# An antibody Fv against a Haloarcula DUF1508 protein

Our target was a DUF1508 domain-containing protein from Haloarcula, possibly a single domain of a longer chain. The binder was an antibody Fv, aimed at a site where a helical face lies beside a set of strands.

Target sequence: MDARDEPTARLGRRLETALEGALADSVSWTVTTDGPVIARLPDREFAFERADSPNGHRWTVVLRADGSVVSKFGQFETIDDVVETVESLVHSDVRYTVCCDG

Starting Fv: VH: EVQLLESGGGLVQPGGSLRLSCAASGFTISNNFMSWVRQAPGKGLEWVSSIAPLRGRTYYADSVKGRFTISRDNSKNTLYLQMNSLRAEDTAVYYCARILLSLSAAASGLDVWGQGTTVTVSS VL: QAVLTQPASLSASPGASASLTCTLRSGISVGNYEIYWYQQKPGSPPQYLLRYLSDSNKQQGSGVPSRFSGSKDASANAGILLISGLQSEDEADYYCMIWDNFAAVFGGGTKLTVL

Structure prediction before any mutation:
């Protein structure tokens, strides 16, 4: 099996593409996939929890700050929905994007 | 300045329909989570629906799923709430809002709420 | 069971402090939620006051006086809005809120009367 097709590796690549496209160049970020998938921003991080079910995988996006959960989003049935959620959250925060309001 | 202005409220019979509008100025609605929140007479705040920025994924309270549809027209910078199969318990002031999602810096810590539009469902 | 429970009313004297509680239902823990607080005066939309996750992660709304502050009481599973030095203009309805997914889940509200 090609490691590039594994769901966590695919999520990681999709998140990198999404963050690179959504964030201003001055915003540092990382995506790690060595354990649970984690996308880190200066003030927050997104952790991606997977649950298996008879209908396939379900994903929860966990927004954390200082090691505490701020909010959870999901459950989602597709990586596309997970990535869209992260894009939406990041895009709505003017601290992380070029000015899009006003 | 940043403003939201709701319109389209009125008196309607049970089973009827209304479409609420919310004109935004001073910011771009497609770049923000936009919400409808309602308040029945003498009652508290109840979240109704939200639409996400960019691709516009929609979210609904269980009490309105299948009856209400949130949408936006980016060329008019306007948010909508289509309300079908109205019930007496939908009677409320409906607020259009940009509600903060825990990411605001001090300069951007502005919720934006309209003044509300009143919907009365009565036979 | 409501997700967030607030007492319906609270009275306090000018110059005193009021402690408004927002209790999360069993099954969820206040330690895992950022608590948002809103003030609403008659005839007006709600106005954002502050949010509180922890002492190191909190935010005061723009123009909100420092006499408004947030905290948590873990033993009561509750968020707390403290208003010190009460003034007559603090008489209002106060709502707590948490994000559950993209739903802004509000408490039932507390009417604060300043007597």
């Amino acid at each position: 099996m090609d490691a590039r097709d594994e769901p966590t590796a695919r999520l990681g690549r999709r998140l990198e593409t999404a963050l690179e496209g959504a964030l201003a160049d001055s915003v540092s970020w990382t995506v790690t996939t060595d354990g649970p998938v984690i996308a880190r921003l200066p003030d927050r991080e997104f952790a991606f929890e997977r649950a298996d079910s008879p209908n396939g995988h379900r994903w929860t996006v966990v927004l954390r700050a200082d090691g505490s959960v701020v909010s959870k989003f999901g459950q989602f049935e597709t990586i596309d929905d997970v990535v869209e959620t992260v894009e939406s959250l990041v895009h709505s925060d003017v601290r992380y994007t070029v000015c899009c309001d006003g | 300045e940043v403003q939201l202005l709701e319109s389209g409220g009125g008196l309607v019979q049970p089973g009827g329909s209304l479409r609420l509008s919310c004109a935004a100025s001073g910011f771009t609605i497609s770049n923000n989570f936009m919400s409808w929140v309602r308040q029945a007479p003498g009652k508290g705040l109840e979240w109704v629906s939200s639409i996400a920025p960019l691709r516009g994924r929609t979210y609904y309270a269980d009490s309105v799923k299948g009856r209400f549809t949130i949408s936006r027209d980016n060329s008019k910078n306007t948010l909508y709430l289509q309300m079908n199969s109205l019930r007496a318990e939908d009677t409320a002031v409906y607020y259009c809002a940009r509600i903060l999602l825990s990411l605001s810096a001090a300069a951007s810590g502005l919720d934006v709420w309209g003044q509300g539009t009143t919907v009365t469902v009565s036979s | 069971q409501a997700v967030l429970t607030q007492p319906a009313s609270l009275s306090a004297s000018p110059g005193a402090s009021a402690s408004l509680t927002c209790t999360l239902r069993s099954g969820i823990s206040v330690g895992n939620y950022e608590i948002y607080w809103y003030q609403q005066k008659p005839g007006s939309p709600p106005q954002y006051l502050l949010r509180y996750l922890s002492d190191s992660n909190k935010q005061q709304g723009s123009g909100v006086p420092s006499r408004f502050s947030g905290s948590k009481d873990a033993s009561a599973n509750a968020g707390i809005l403290l208003i010190s030095g009460l003034q007559s203009e603090d008489e209002a309805d106060y709502y707590c809120m948490i994000w559950d997914n993209f739903a802004a889940v509000f408490g039932g509200g507390t009417k604060l009367t300043v007597l």

Binder residues carry the prefix H: for the heavy chain or L: for the light chain, and residues without a prefix belong to the target. Numbering runs sequentially along each chain and follows no antibody scheme.

Let us look at the site. The helical side offered acidic Asp81, Glu84 and Glu87, along with Thr85, Ser88, Leu89, His91 and Ser92. The strands contributed Arg44, Leu63 and the stretch from Ser68 to Phe73, while loops supplied Asp66, Phe76 and Asp93.

Every structure and every rise or fall in binding here came from computation, and none was checked by experiment. Each candidate made one replacement in the best design so far, the incumbent, and was compared with it.

## The strand at Ser71 and the helical face

We begin in CDR-L3 with L:W99I, which ranked better than the start and became the incumbent. The tryptophan had only grazed target Ser71, whereas isoleucine allowed a backbone hydrogen bond to it. Farther away, L:Asn32 met Val69 and H:Ser104 engaged Asp93 and Arg95, although H:Leu103 lost its packing against Arg44. One reading is that removing the bulky indole let the loop settle against the target strand.

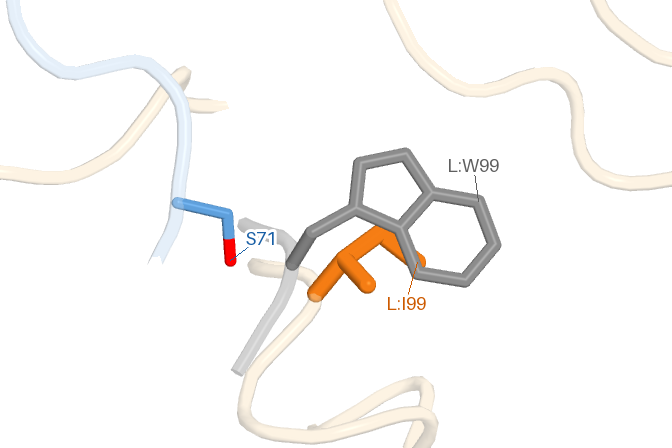
L:W99I beside target Ser71, with the old side chain in gray, the new one in orange and the target in blue. Throughout, dashed lines are the polar contacts of just the one model drawn; a bond that most other predictions lack is treated as absent in the text.

H:P53H, in CDR-H2, was strongly disfavored by the calculation. Proline had rested against Ser88 on the target helix, and with histidine the complex could not be modelled reliably. Proline is compact and restrains the backbone, so the replacement may have crowded the helix, loosened the loop, or both.

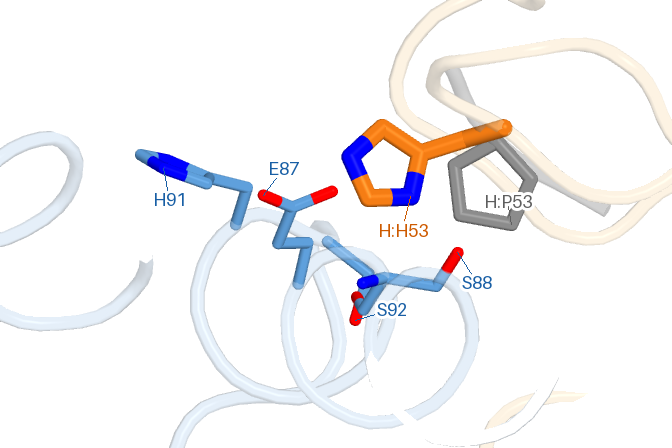
H:P53H with target Glu87, Ser88, His91 and Ser92.

In CDR-H1, H:F33L left computed binding about level, and the incumbent stayed. The phenyl ring had covered target Ser88, Leu89 and Ser92, while leucine held no lasting contact. Elsewhere, H:Arg55 gained a salt bridge to Glu87 and H:Leu103 returned to Arg44, while H:Leu54 and H:Ser104 lost some packing. Those gains may have offset the losses, but the contacts do not clearly explain why the ring was so little missed.

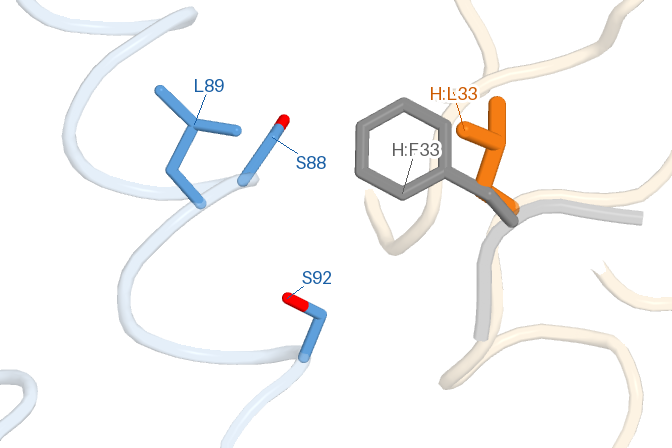
H:F33L with target Ser88, Leu89 and Ser92.

## The hydrophobic surface around Phe73 and Val70

With L:F102A in CDR-L3, computed binding went down. Phenylalanine had lain against both Phe73 on the target strand and Thr85 on the helix, and alanine kept hold of neither. The whole pose shifted: H:Phe33 left Leu89 and H:Arg57 lost its salt bridge to Glu84, though H:Arg55 gained one to Glu87. The ring therefore seemed to help position the Fv as well as bury nonpolar surface.

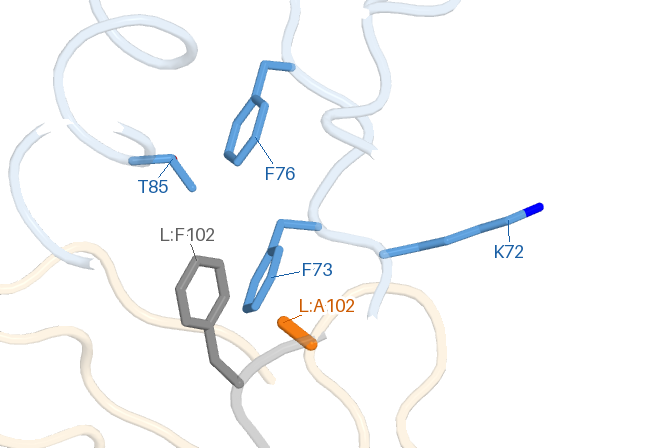
L:F102A with target Lys72, Phe73, Phe76 and Thr85.

The CDR-H3 replacement H:L101V was superior by the score and was carried forward alongside L:W99I. In the incumbent, leucine had touched target Phe73, and valine touched both Phe73 and Leu89. Notice that a shorter side chain reached more of the target, perhaps because its compact, branched shape fitted better between strand and helix. L:Asn101 also came against Phe73 and H:Arg55 paired with Glu87, while CDR-H3 gave up some packing at Asp93 and Arg95.

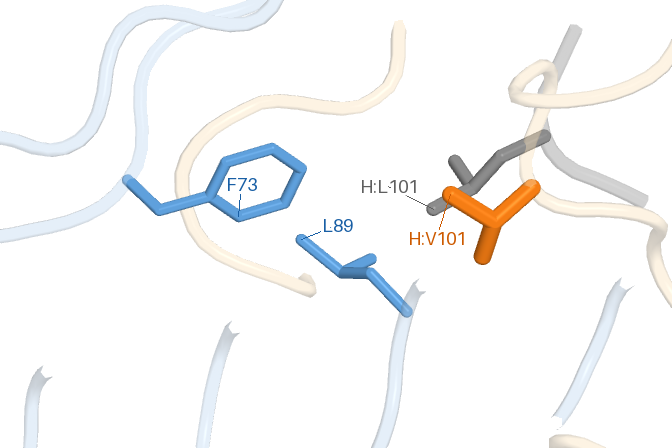
H:L101V with target Phe73 and Leu89.

L:L53V, in CDR-L2, ranked worse. Leucine had spread across target Ala65, Ser68 and Val70, but valine retained only Val70, and nearby L:Asn57 lost its hydrogen bond to Asp66. So the same exchange of leucine for valine had opposite effects in two places. Here the extra length was apparently needed to span the surface.

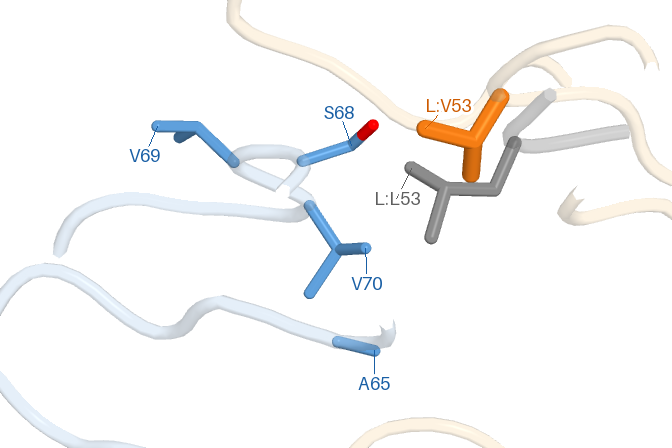
L:L53V with target Ala65, Ser68, Val69 and Val70.

The candidate carrying L:E34F in CDR-L1 was expected to be a much weaker binder. The glutamate had leaned on target Val70 and shared a main-chain hydrogen bond with it. Phenylalanine yielded no trustworthy pose, so we can only infer the cause. Backbone pairing requires a close approach, which a rigid ring may have blocked, and the lost charge could also have mattered.

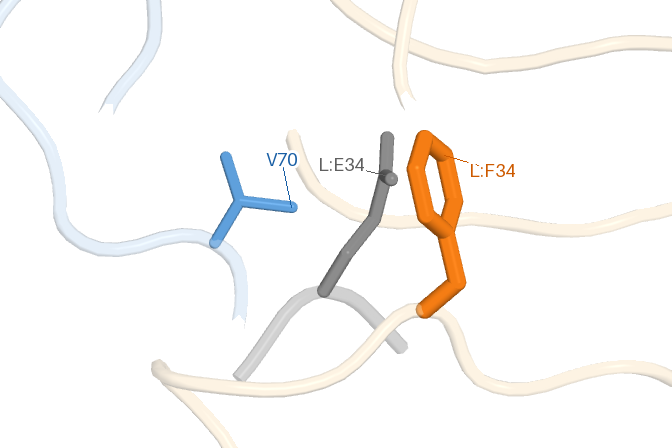
L:E34F with target Val70.

## The heavy chain along the helix

H:R57Y, in CDR-H2, was far inferior by the score. Arginine had formed salt bridges with target Asp81 and Glu84, about a helical turn apart. Tyrosine still lay against both, but a neutral phenol cannot balance their negative charge. Contacts made by H:Ser104 and L:Asn101 slipped as well. The likely lesson is that covering this acidic patch was no substitute for pairing with it.

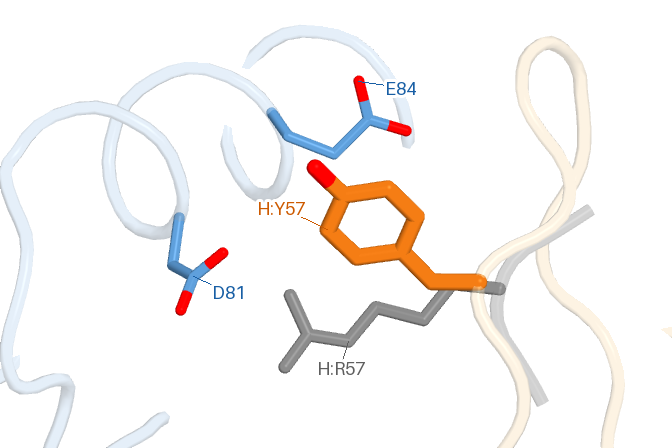
H:R57Y with target Asp81 and Glu84.

Back in CDR-H1, H:F33V sent computed binding sharply down. Where phenylalanine had covered target Ser88, Leu89 and Ser92, valine gave no dependable model of the complex. Recall that leucine had been tolerated in an earlier incumbent, so loss of the ring alone is a poor explanation. Valine is shorter and branches next to the backbone, and it may have failed to support the surrounding loops as the larger residues did.

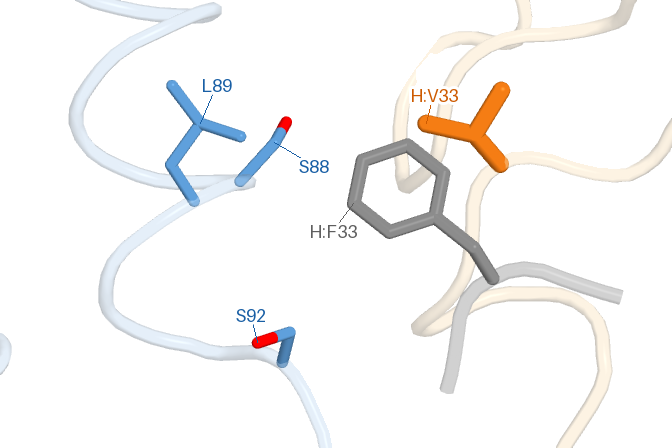
H:F33V with target Ser88, Leu89 and Ser92.

H:L103F, in CDR-H3, was disfavored by the calculation. Leucine had merely brushed target Arg44, whereas phenylalanine pressed against Arg44, Leu63, Val70 and Leu89. Why would more contact rank lower? H:Val101 lost Leu89, and H:Ser104 lost its hydrogen bond to Asp93, suggesting that the ring won its place at the expense of its neighbors.

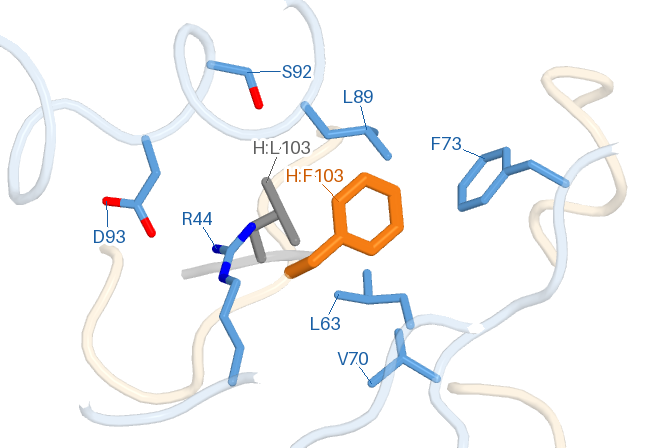
H:L103F with target Arg44, Leu63, Val70, Phe73, Leu89, Ser92 and Asp93.

Next came H:N31Y in CDR-H1, which ranked worse. Asparagine had sat against target His91 and hydrogen-bonded to it. Tyrosine made only glancing contact with His91, Ser92, Cys99 and Asp101. H:Leu103 picked up contacts around Asp93, while H:Ser104 lost its hydrogen bond there. The short amide probably placed a polar group at a distance from His91 that the much longer tyrosine could not match.

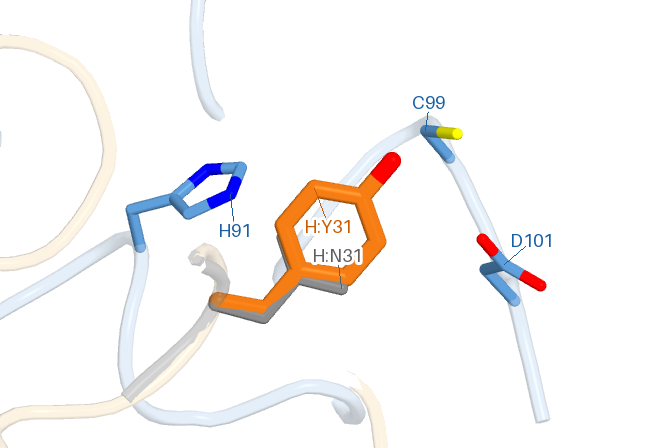
H:N31Y with target His91, Cys99 and Asp101.

With H:P53Y in CDR-H2, the Fv was expected to be a far weaker binder. Proline had nestled against target Ser88 and His91, and tyrosine, like histidine before it, left the binding pose unresolved. Both results fit a tight space beside the helix. Since both replacements added bulk and removed proline's restraint, we cannot separate those causes.

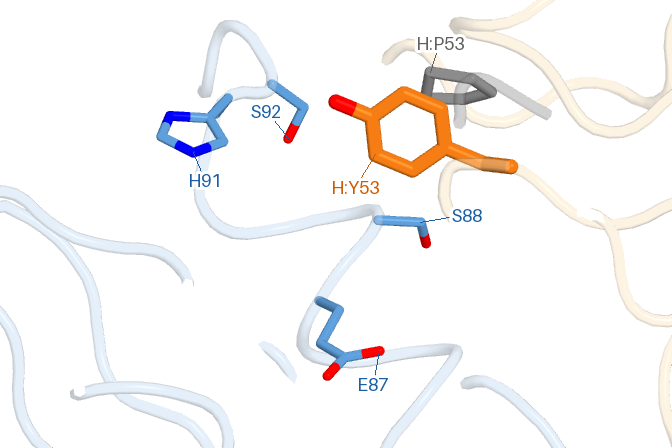
H:P53Y with target Glu87, Ser88, His91 and Ser92.

## The light chain from Val69 to Phe76

L:I99L, in CDR-L3, was inferior by the score. Isoleucine had combined the backbone hydrogen bond to target Ser71 with packing against Phe73, while leucine only skimmed Ser71. New contacts from H:Leu103 to Val90, Asp93 and Tyr96 did not make up the difference. Isoleucine and leucine are isomers, so being smaller than tryptophan was evidently only part of the story, and the position of the branch seemed to count too.

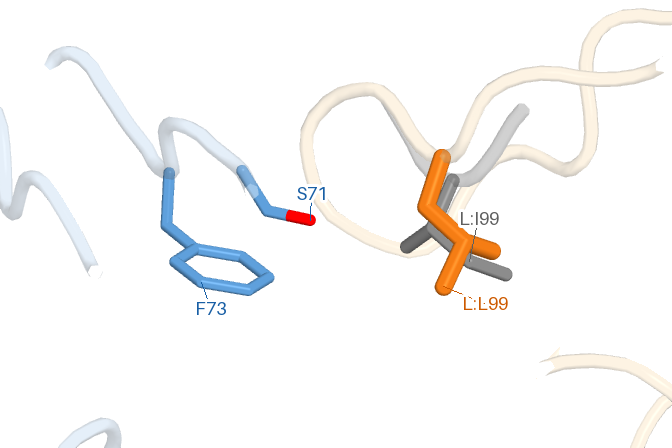
L:I99L with target Ser71 and Phe73.

In the same loop, L:F102L ranked far worse. In this incumbent the phenylalanine had reached target Phe73, Phe76 and Thr85, and leucine kept only Phe73. Next door, L:Asn101 lost its main-chain hydrogen bond with Lys72. Taken with the alanine result, this suggests that the position needed a broad, flat ring beside the target's own aromatic residues.

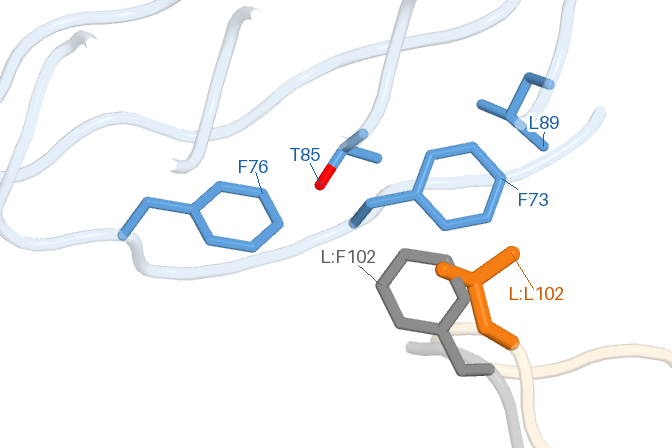
L:F102L with target Phe73, Phe76, Thr85 and Leu89.

With L:N32E in CDR-L1, computed binding went up, and this candidate became the incumbent. Asparagine had touched target Val69. Glutamate preserved that contact and extended to Lys72, lying against it and forming a salt bridge. Its neighbor L:Tyr33 gained contact with Ser71, although H:Ser104 lost a hydrogen bond to Asp93. Added length and a negative charge plausibly worked together to engage the lysine.

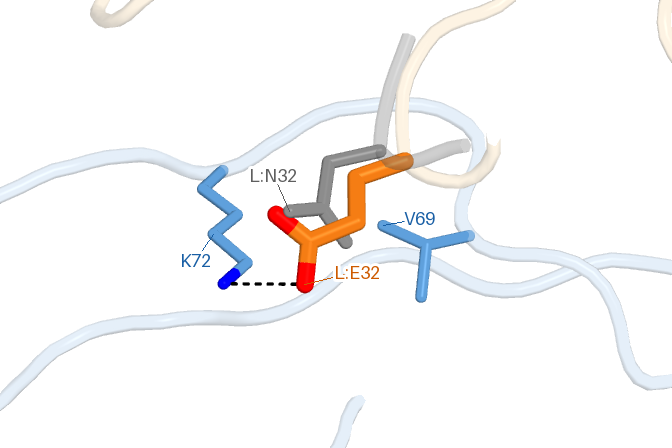
L:N32E with target Val69 and Lys72.

L:F102L was then made in the incumbent carrying L:N32E, and the calculation disfavored it. Leucine again held target Phe73 while losing Phe76 and Thr85. The light chain also loosened along the strand, as packing disappeared between L:Glu32 and Lys72, L:Tyr33 and Ser71, and L:Ile99 and Phe73. The penalty was less severe than before, but phenylalanine was preferred in both backgrounds and was kept.

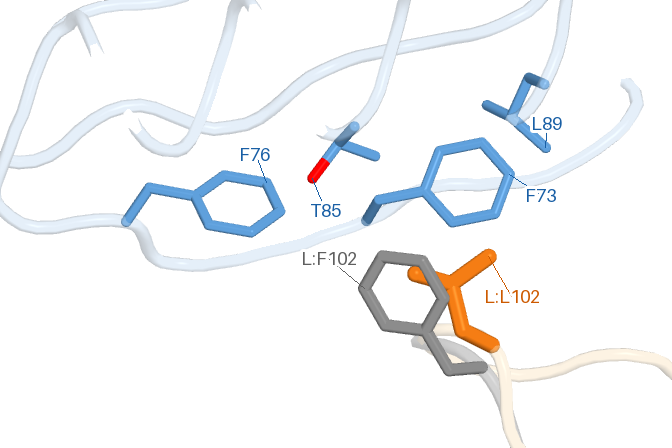
L:F102L with target Phe73, Phe76, Thr85 and Leu89.

## The whole interface

The best design overall was L:W99I + H:L101V + L:N32E. It ranked far better than the start, and its interface was predicted with confidence.

Its sequence: VH: EVQLLESGGGLVQPGGSLRLSCAASGFTISNNFMSWVRQAPGKGLEWVSSIAPLRGRTYYADSVKGRFTISRDNSKNTLYLQMNSLRAEDTAVYYCARILVSLSAAASGLDVWGQGTTVTVSS VL: QAVLTQPASLSASPGASASLTCTLRSGISVGEYEIYWYQQKPGSPPQYLLRYLSDSNKQQGSGVPSRFSGSKDASANAGILLISGLQSEDEADYYCMIIDNFAAVFGGGTKLTVL

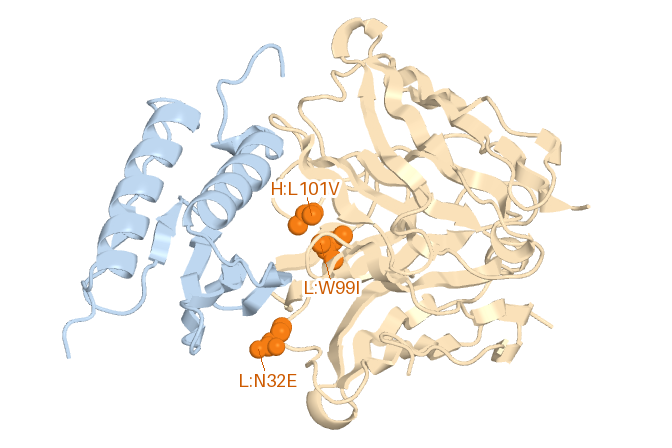
The whole final complex, with the target in pale blue, the binder in pale orange and the side chains changed by L:W99I + H:L101V + L:N32E as orange spheres.

So what did this target want from a binder? Along its strand, the predictions favored close backbone hydrogen bonding, made by L:Tyr33, L:Glu34, L:Ile99 and L:Asn101 to the run from Val69 to Lys72. Around Phe73 they favored hydrophobic side chains of particular shapes: beta-branched at L:Ile99 and H:Val101, and aromatic at L:Phe102. Beside Val70, they preferred the reach of L:Leu53.

They also favored complementary charges, with positive H:Arg57 facing Asp81 and Glu84, and negative L:Glu32 facing Lys72. Against the helix, they preferred compact H:Pro53, the short hydrogen-bonding amide of H:Asn31, and a sizeable hydrophobic residue at H:Phe33, where leucine did about as well.

By the same predictions, the things to avoid were aromatic rings in place of H:Asn31, H:Pro53, H:Arg57, H:Leu103 or L:Glu34, valine in place of H:Phe33 or L:Leu53, and smaller aliphatic residues in place of L:Phe102. Side chains that matched the local shape and charge generally fared better than those that simply added bulk.